Mutations in a nanobody against a Paraburkholderia BON domain protein

The target was a BON domain-containing protein from Paraburkholderia, possibly one domain of it, and the binder was a nanobody.

Target sequence: MKKANLIMTAICSLLALGTASAWAQNQASDATASAPVTASAPLSPKAMRTANRLLAKDVRRALVKVKDLDSTNIVVSAKNGLILLGGTVPAGDQIQLAVTTAQGVSGVREVRNGLRIRAPGQ

Starting nanobody: QVQLQESGGGLVQPGGSLRLSCAASGSTISDYDVGWYRQVPGKERELVATILNTGKAYFADSARGRFTISRGNAKNTVYLQMNNLKPEDTAVYYCWSVNPESGRGATWGQGTQVTVSS

Co-folded model of the target and the binder:
């Protein structure tokens, strides 16, 4: 049915167990705290951070290209395809435009709106 | 689940016009924000126009004044009217839509080729 239901929580288990033996962790399944592992192998923590950074950059680039959108006070965060838009815009119709623009970027699974309308004198 | 199908592309001479259609099925398109991107081979895709579910439309500078975007609610379709076409308008045009309340990523059509050539 849907492609976005892959398990993201499995990645955290691997990071928690790096204290005893790195080579043993590579050869053996993580059996101590793991949730069930899906068929797809998760990205390494470094690859995930890089992918998040690149996606945020792609979203920022898309927002900047929208002439009718004042994106100078918009902050973009990305985690595993989830985009959080923070900061302010000068008018309410720009909130929907920013969210819709971000939703249209390749690799974005979901956008959360944290934008506020910039008050005069703020 | 909305599904999108573009049509109306083709070959046209400079100065000509085309109307692209983005026909929706599976949902009522008037609940969605809808837009058009275009992509020239070897280049990043470019946003051309967006129409929000409020009816407000936005255009890239390259399209402003030459293109209009509208809804045909009776046909569950969004239109991009392109006038005074130029060779630089040659691209594959993609329709896309999002439900702004859900925040979920866009649904994309398959694309329609527009070629402007003398």
């Amino acid at each position: 049915m849907k492609k976005a239901n892959l398990i993201m929580t499995a990645i955290c288990s691997l990071l928690a167990l790096g204290t005893a033996s790195a080579w043993a962790q590579n050869q053996a399944s993580d059996a101590t705290a793991s949730a069930p592992v899906t068929a797809s192998a998760p990205l390494s923590p470094k690859a995930m951070r890089t992918a998040n950074r690149l996606l945020a950059k792609d979203v920022r680039r898309a927002l900047v290209k929208v002439k009718d959108l004042d994106s100078t006070n918009i902050v973009v965060s990305a985690k595993n395809g989830l985009i959080l838009l923070g900061g302010t815009v000068p008018a309410g119709d720009q909130i929907q435009l920013a969210v819709t623009t971000a939703q249209g970027v390749s690799g974005v699974r979901e956008v959360r709106n944290g934008l506020r309308i910039r008050a005069p004198g703020q | 689940q909305v599904q999108l199908q573009e049509s109306g592309g083709g070959l046209v001479q400079p100065g000509g016009s085309l109307r692209l259609s983005c026909a929706a099925s599976g949902s009522t398109i008037s609940d969605y924000d809808v837009g058009w991107y275009r992509q020239v081979p070897g280049k990043e895709r470019e946003l051309v126009a967006t129409i929000l579910n409020t009816g407000k439309a936005y255009f890239a500078d390259s399209a402003r004044g030459r293109f209009t975007i509208s809804r045909g609610n009776a046909k569950n379709t969004v239109y991009l009217q392109m006038n005074n076409l130029k060779p630089e308008d040659t691209a594959v045009y993609y329709c896309w839509s999002v439900n702004p309340e859900s925040g979920r990523g866009a649904t994309w059509g398959q694309g329609t080729q527009v070629t402007v050539s003398s």

The site comprised the target's helix from Gly92 to Gly104, the following loop and strand through Asn113, and a neighboring stretch around Asp68. Nanobody residues are numbered sequentially, not by an antibody scheme. Nothing was measured in a laboratory: every structure and every effect was computed. Each candidate was made from the running best, initially the starting nanobody, and compared with it.

1. The first candidate had phenylalanine in place of Asp33 (CDR1), leucine in place of Tyr58 (CDR2) and methionine in place of Val98 (CDR3). Asp33 had hydrogen-bonded to the target's Gln96 and Thr100, Tyr58 had lain against Asp68 and Leu97 while bonding to Asp93, and Val98 had touched Thr100 and Gln103. The combination was computed to be strongly unfavorable. No reliable binding position emerged. Larger side chains may have crowded the helix, but no single mutation could be blamed.

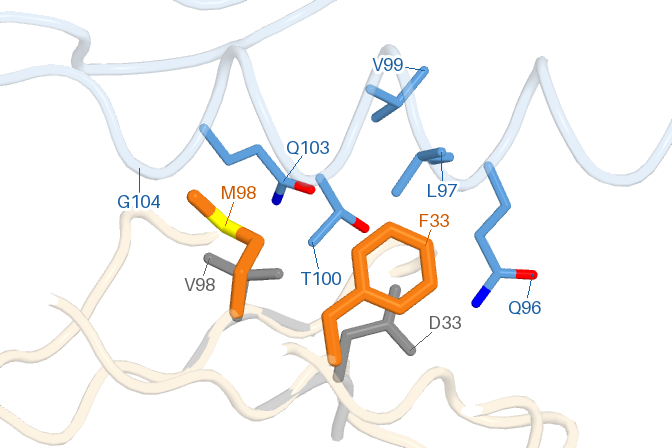
Phenylalanine in place of Asp33 and methionine in place of Val98, overlaid on the earlier pose near Gln96, Thr100 and Gln103, with old side chains gray, new ones orange and target residues blue. Throughout, dashed lines are the polar contacts of just the one model drawn; some don't hold up in repeat predictions, and the text doesn't count them.

2. CDR2 received valine in place of Leu52, aspartate in place of Lys56 and tryptophan in place of Phe59. Leu52 had rested on the target's Gln96, Lys56 had formed a salt bridge with Asp93, and Phe59 had grazed Asp68. This too was computed to be very unfavorable, and the complex could not be modelled with confidence. Aspartate facing Asp93 would replace attraction with repulsion, one plausible contributor.

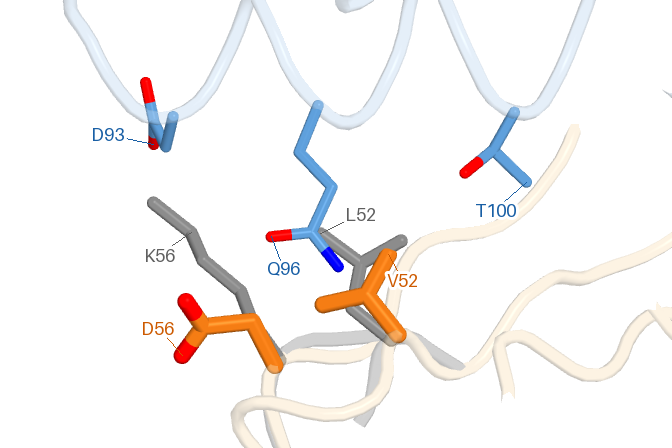
Valine in place of Leu52 and aspartate in place of Lys56, overlaid on the earlier pose near the target's Asp93 and Gln96.

3. Proline was put in place of Gly105, a CDR3 residue whose backbone had hydrogen-bonded to that of the target's Arg109. The mutation was computed to be unfavorable. Proline lay against Arg109 without the bond, and the binder's Trp96 lost contact with the target's Gly104. With no amide hydrogen and little freedom to rotate, proline probably suited backbone pairing poorly.

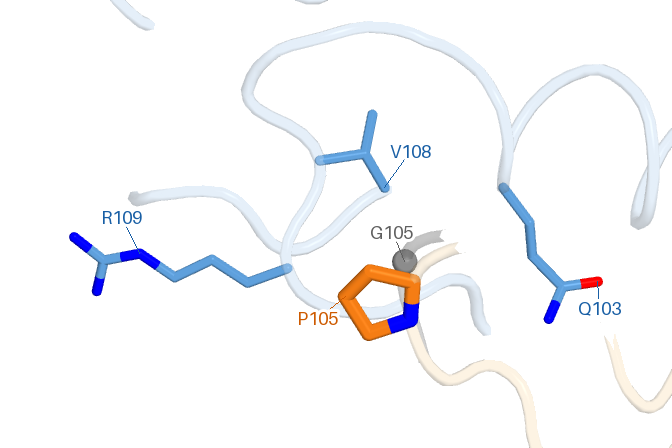
Proline in place of Gly105, with the target's Gln103, Val108 and Arg109.

4. This candidate combined asparagine in place of Phe59, arginine in place of Asn99 and glycine in place of Ala106. Phe59 had only brushed the target's Asp68, while the two CDR3 residues had made backbone hydrogen bonds with Gln103. The set was computed to be favorable and became the running best. The nanobody shifted: Asn59 paired its backbone with the target's Lys67, and Arg99 and Gly106 made no lasting contact. The binder's Thr50 gained contact with Leu97, and its Asp61 a backbone bond with Lys65. Salt bridges to the target's Lys67 and Asp68 were lost, as was the backbone bond to Arg109. The benefit may have come from the new seating as a whole, and no one mutation could be credited.

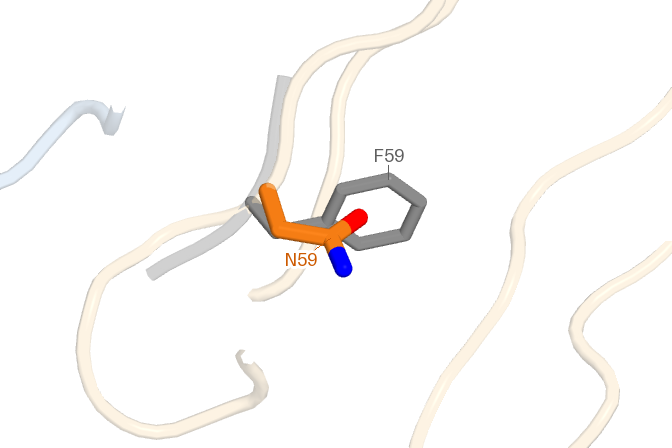
Asparagine in place of Phe59, with the old binder overlaid on the new pose and no target residue near enough to draw.

5. Asparagine was tried in place of Asp33, which had touched and hydrogen-bonded to the target's Gln96 and Thr100. Though chemically modest, the mutation was computed to be highly unfavorable. Both hydrogen bonds survived and the backbone bond to Arg109 returned, but the binder's Leu52, Pro100 and Arg104 lost their respective contacts with Leu97, Gln96 and Glu110. These scattered changes did not readily explain so large an effect.

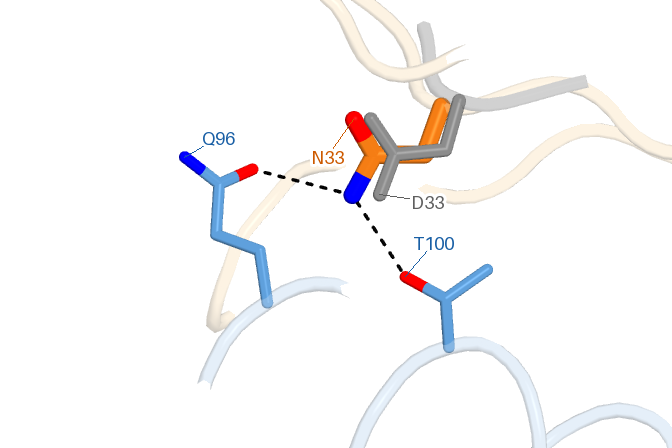
Asparagine in place of Asp33, beside the target's Gln96 and Thr100.

6. CDR2 was given glutamate in place of Leu52 and histidine in place of both Thr54 and Lys56. Leu52 had covered the target's Gln96 and Leu97, Thr54 had skimmed Gln96, and Lys56 had paired with Asp93. Together they were computed to be strongly unfavorable, leaving no dependable model of the complex. A new negative charge near Asp93 and the loss of a positive one could both have hurt, but their effects were not separated.

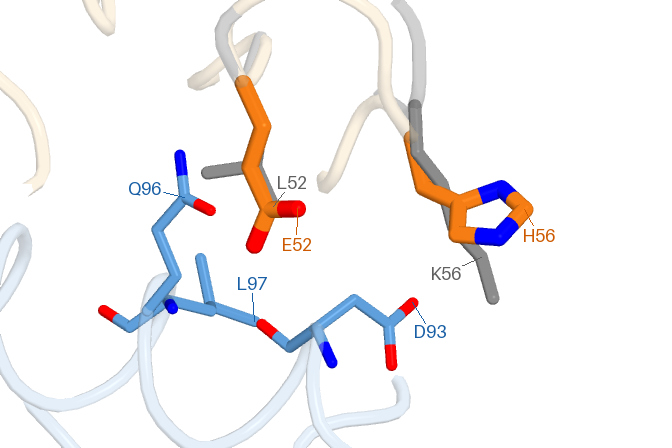
Glutamate in place of Leu52 and histidine in place of Lys56, overlaid on the earlier pose near the target's Asp93, Gln96 and Leu97.

7. Leucine in place of Asn53 came with tyrosine in place of Lys56 and glycine in place of Val98. Asn53 had hydrogen-bonded to the target's Gln96, Lys56 had held the salt bridge to Asp93, and Val98 had only lightly met Thr100 and Gln103. The result was computed to be very unfavorable, and the nanobody's placement became uncertain. The combined loss of a hydrogen-bonding amide and a complementary charge may have been responsible.

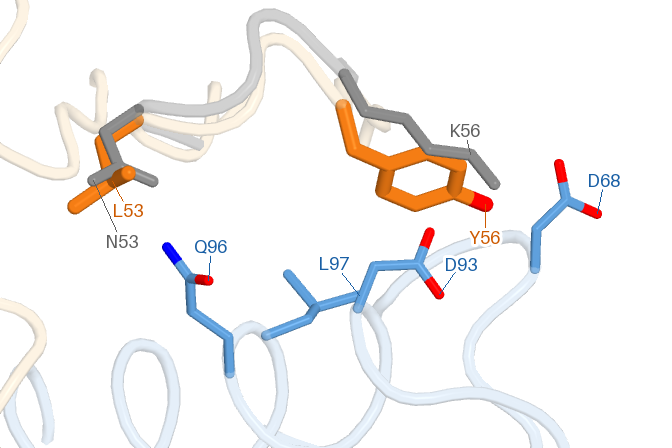
Tyrosine in place of Lys56 and leucine in place of Asn53, overlaid on the earlier pose near the target's Asp93, Gln96 and Leu97.

8. Arginine alone stood in place of Lys56, the partner of the target's Asp93. The exchange kept the positive charge, yet was computed to be strongly unfavorable. No trustworthy pose remained to show why. Charge was evidently not sufficient, and the broad guanidinium group may have fitted less well than lysine's compact tip.

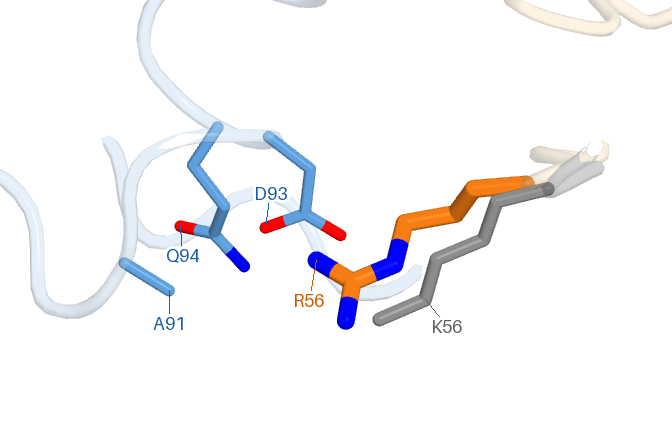
Arginine in place of Lys56, overlaid on the earlier pose near the target's Ala91, Asp93 and Gln94.

9. Arginine was next put in place of Tyr58, whose ring had lain on the target's Asp68 and Leu97 and whose hydroxyl had reached Asp93. A large unfavorable effect was computed, with no well-defined complex. Although the two aspartates might have welcomed a positive charge, a flexible, charged chain was probably a poor cover for the nonpolar Leu97.

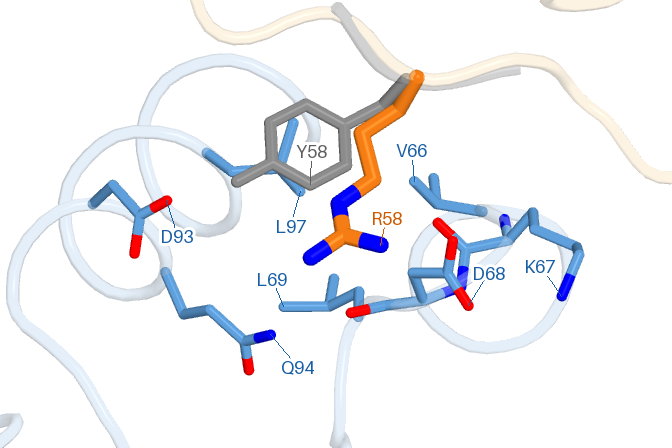
Arginine in place of Tyr58, overlaid on the earlier pose near the target's Asp68, Asp93 and Leu97.

10. In CDR3, tyrosine went in place of Gly103, which had paired its backbone with the target's Val111. It was computed to be very unfavorable. The ring found contacts with Ile95, Gln96, Val99 and Asn113, but the backbone pairing disappeared and the nanobody moved. Framework residues Tyr37 and Arg45 gained hydrogen bonds to the helix, while the binder's Asp33 let go of Thr100 and its Thr50 left Leu97. The ring seemed to find room only by displacing existing interactions.

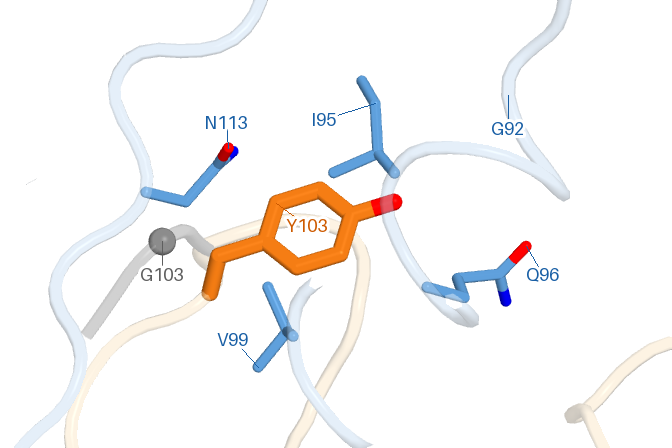
Tyrosine in place of Gly103, with the old binder overlaid on the new pose near the target's Ile95, Gln96, Val99 and Asn113.

11. Phenylalanine in place of Tyr58 removed the hydroxyl from the residue that had touched the target's Asp68, Asp93 and Leu97. The mutation was computed to be about neutral and was not carried forward. Only the contact with Leu97 remained, suggesting that the ring mattered more than the hydrogen bond to Asp93.

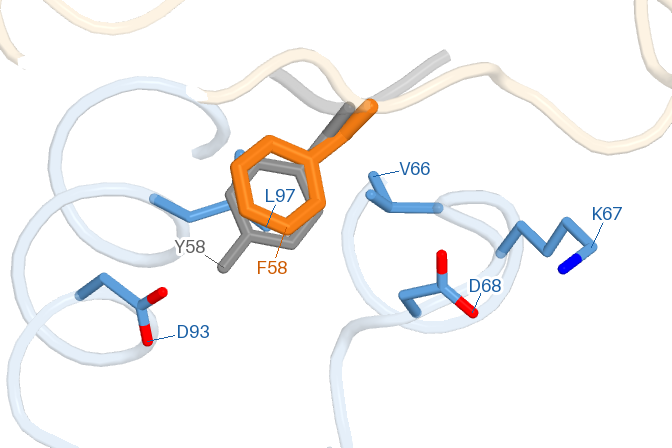
Phenylalanine in place of Tyr58, with the target's Asp68, Asp93 and Leu97.

12. Glutamate in place of Tyr58 set a carboxylate where the ring had met the target's Leu97, between Asp68 and Asp93. This was computed to be highly unfavorable, and no convincing pose was found. Repulsion from the aspartates may have contributed. Since arginine had also fared badly and phenylalanine had not, losing the ring's nonpolar face was the likelier common cause.

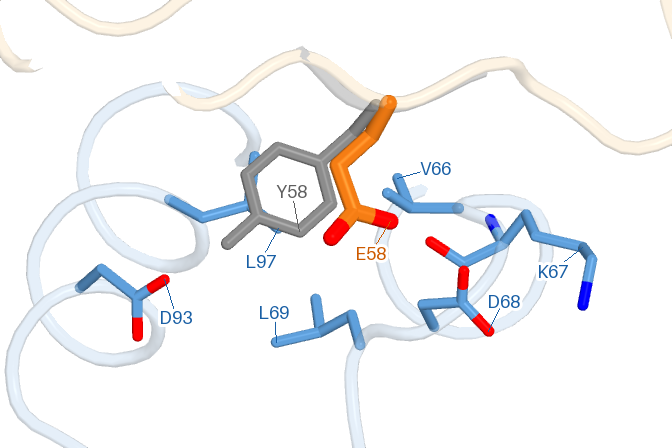
Glutamate in place of Tyr58, overlaid on the earlier pose near the target's Asp68, Asp93 and Leu97.

13. Glycine was introduced in place of Asn53, the CDR2 residue hydrogen-bonded to the target's Gln96. The computed effect was unfavorable. Glycine hardly reached Gln96, so the cost probably reflected the missing bond between the two amides, perhaps along with a looser loop.

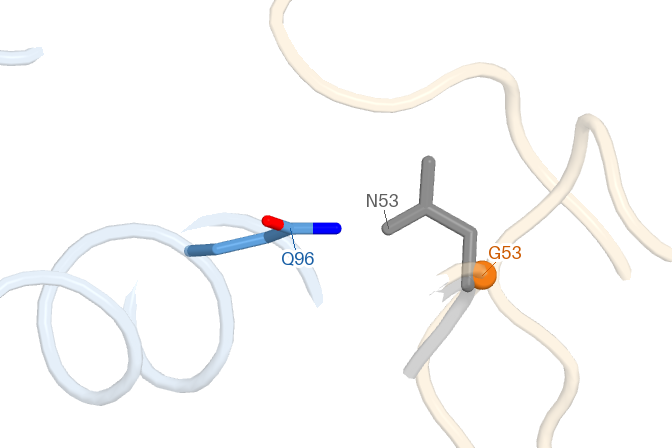
Glycine in place of Asn53, beside the target's Gln96.

14. Valine was placed in CDR1 in place of Asp33, the hydrogen-bonding partner of the target's Gln96 and Thr100. It was computed to be favorable and joined the running best. Valine nestled against both residues without hydrogen bonds, and the nanobody shifted. Its Tyr37 now bonded to the backbone of Thr100 and touched Gln103, and its Glu44 met Ser106, while CDR2 gave up some contact with Leu97, Asp93 and Lys67. A small branched side chain may have fitted the helix without the cost of burying a polar group. Removing the charge could not be the whole explanation, given the result with asparagine.

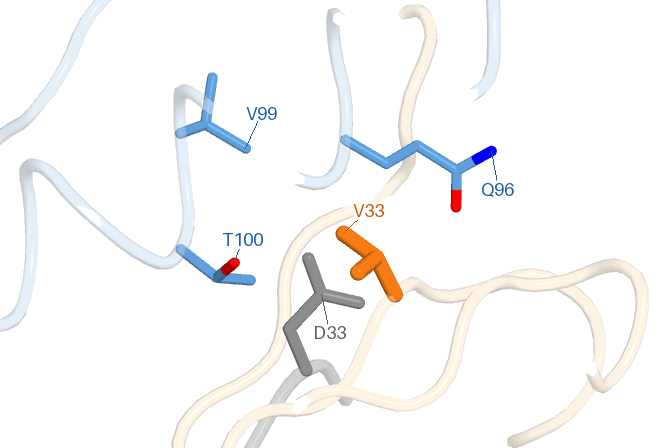
Valine in place of Asp33, with the target's Gln96, Val99 and Thr100.

15. Leucine was tried in place of Ser102, a CDR3 residue in only glancing contact with the target's Asn113. The mutation was computed to be strongly unfavorable. Leucine found no steady partner, and the contacts did not account for the size of the effect. Serine may have helped the loop keep its shape.

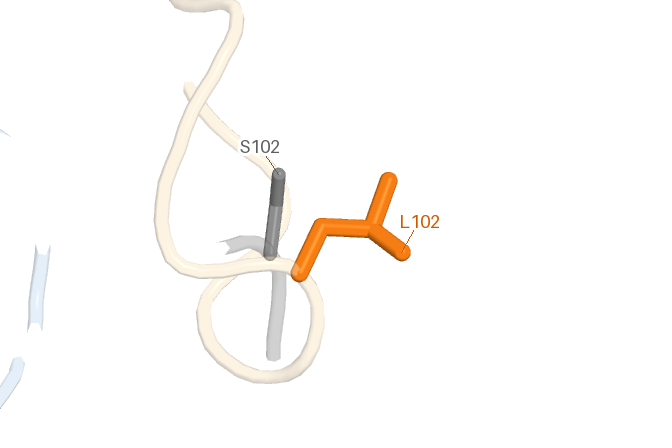
Leucine in place of Ser102, with no target residue near enough to draw.

16. Glutamate was put in place of Asn53, which by then bonded to the target's Gln96 through both a side-chain and a backbone hydrogen bond. The outcome was computed to be very unfavorable. Glutamate made no persistent contact, the pose moved, and the binder's Val33 lost Thr100. As with glycine, the link to Gln96 was lost, and the added length and charge may have made this the more disruptive mutation.

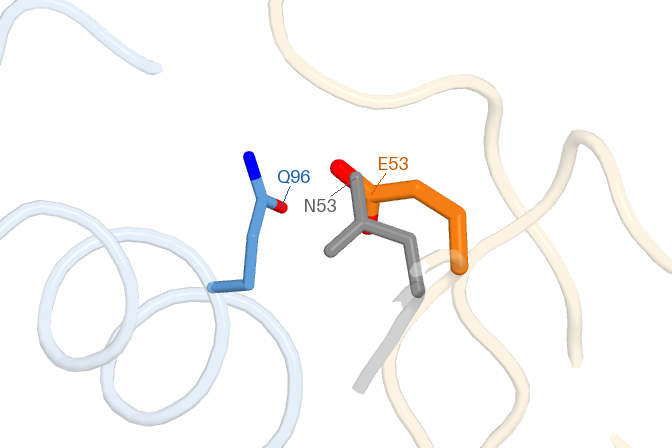
Glutamate in place of Asn53, with the target's Gln96.

17. Alanine went in place of Gly105, whose backbone had come to hydrogen-bond with the target's Glu110. This was computed to be favorable and was kept. Alanine rested against Glu110 instead of bonding to it, and the binder's Arg64 no longer lay close to the like-charged Lys67 of the target. A methyl group probably added some packing without the backbone restrictions of proline, though proline had been tried in an earlier pose.

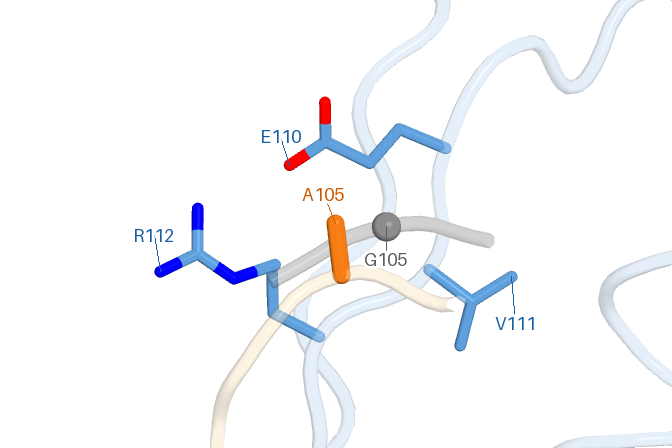
Alanine in place of Gly105, with the target's Glu110, Val111 and Arg112.

Candidate 17 was the best overall, carrying Val33, Asn59, Arg99, Ala105 and Gly106. It was computed to be far more favorable than the starting nanobody, with a confidently predicted interface.

Final nanobody: QVQLQESGGGLVQPGGSLRLSCAASGSTISDYVVGWYRQVPGKERELVATILNTGKAYNADSARGRFTISRGNAKNTVYLQMNNLKPEDTAVYYCWSVRPESGRAGTWGQGTQVTVSS

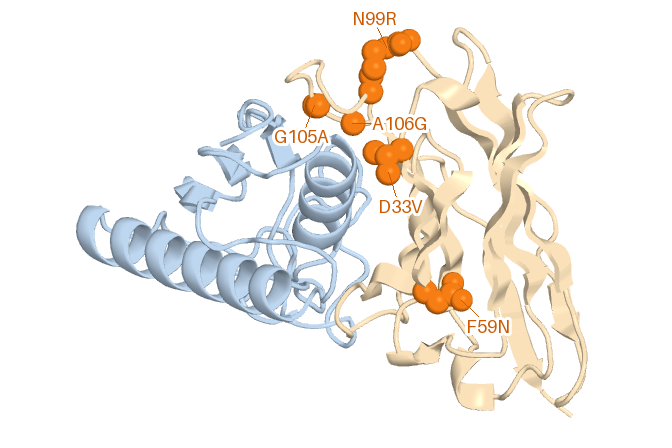
The whole final complex, with the target pale blue, the binder pale orange and the side chains that differ from the start as orange spheres.

The predictions favored a binder that closely covered the target's helix at Gln96, Leu97, Thr100 and Gln103. The preferred side chains were small, nonpolar valine at binder position 33, asparagine at 53 to bond with Gln96, and an aromatic ring at 58 over Leu97. The binder's Tyr37, Arg45, Thr50, Leu52, Trp96 and Trp108 supplied further contacts with the helix, though none was tested alone. Along the target's strand, the models favored small CDR3 residues: glycine at 103 for backbone bonding and alanine at 105 against Glu110. Ser102 and Lys56 were best left alone, even though neither was among the main contacts of the final model. The predictions disfavored asparagine at 33, glycine or glutamate at 53, arginine at 56, either charge at 58, leucine at 102, a bulky ring at 103 and proline at 105.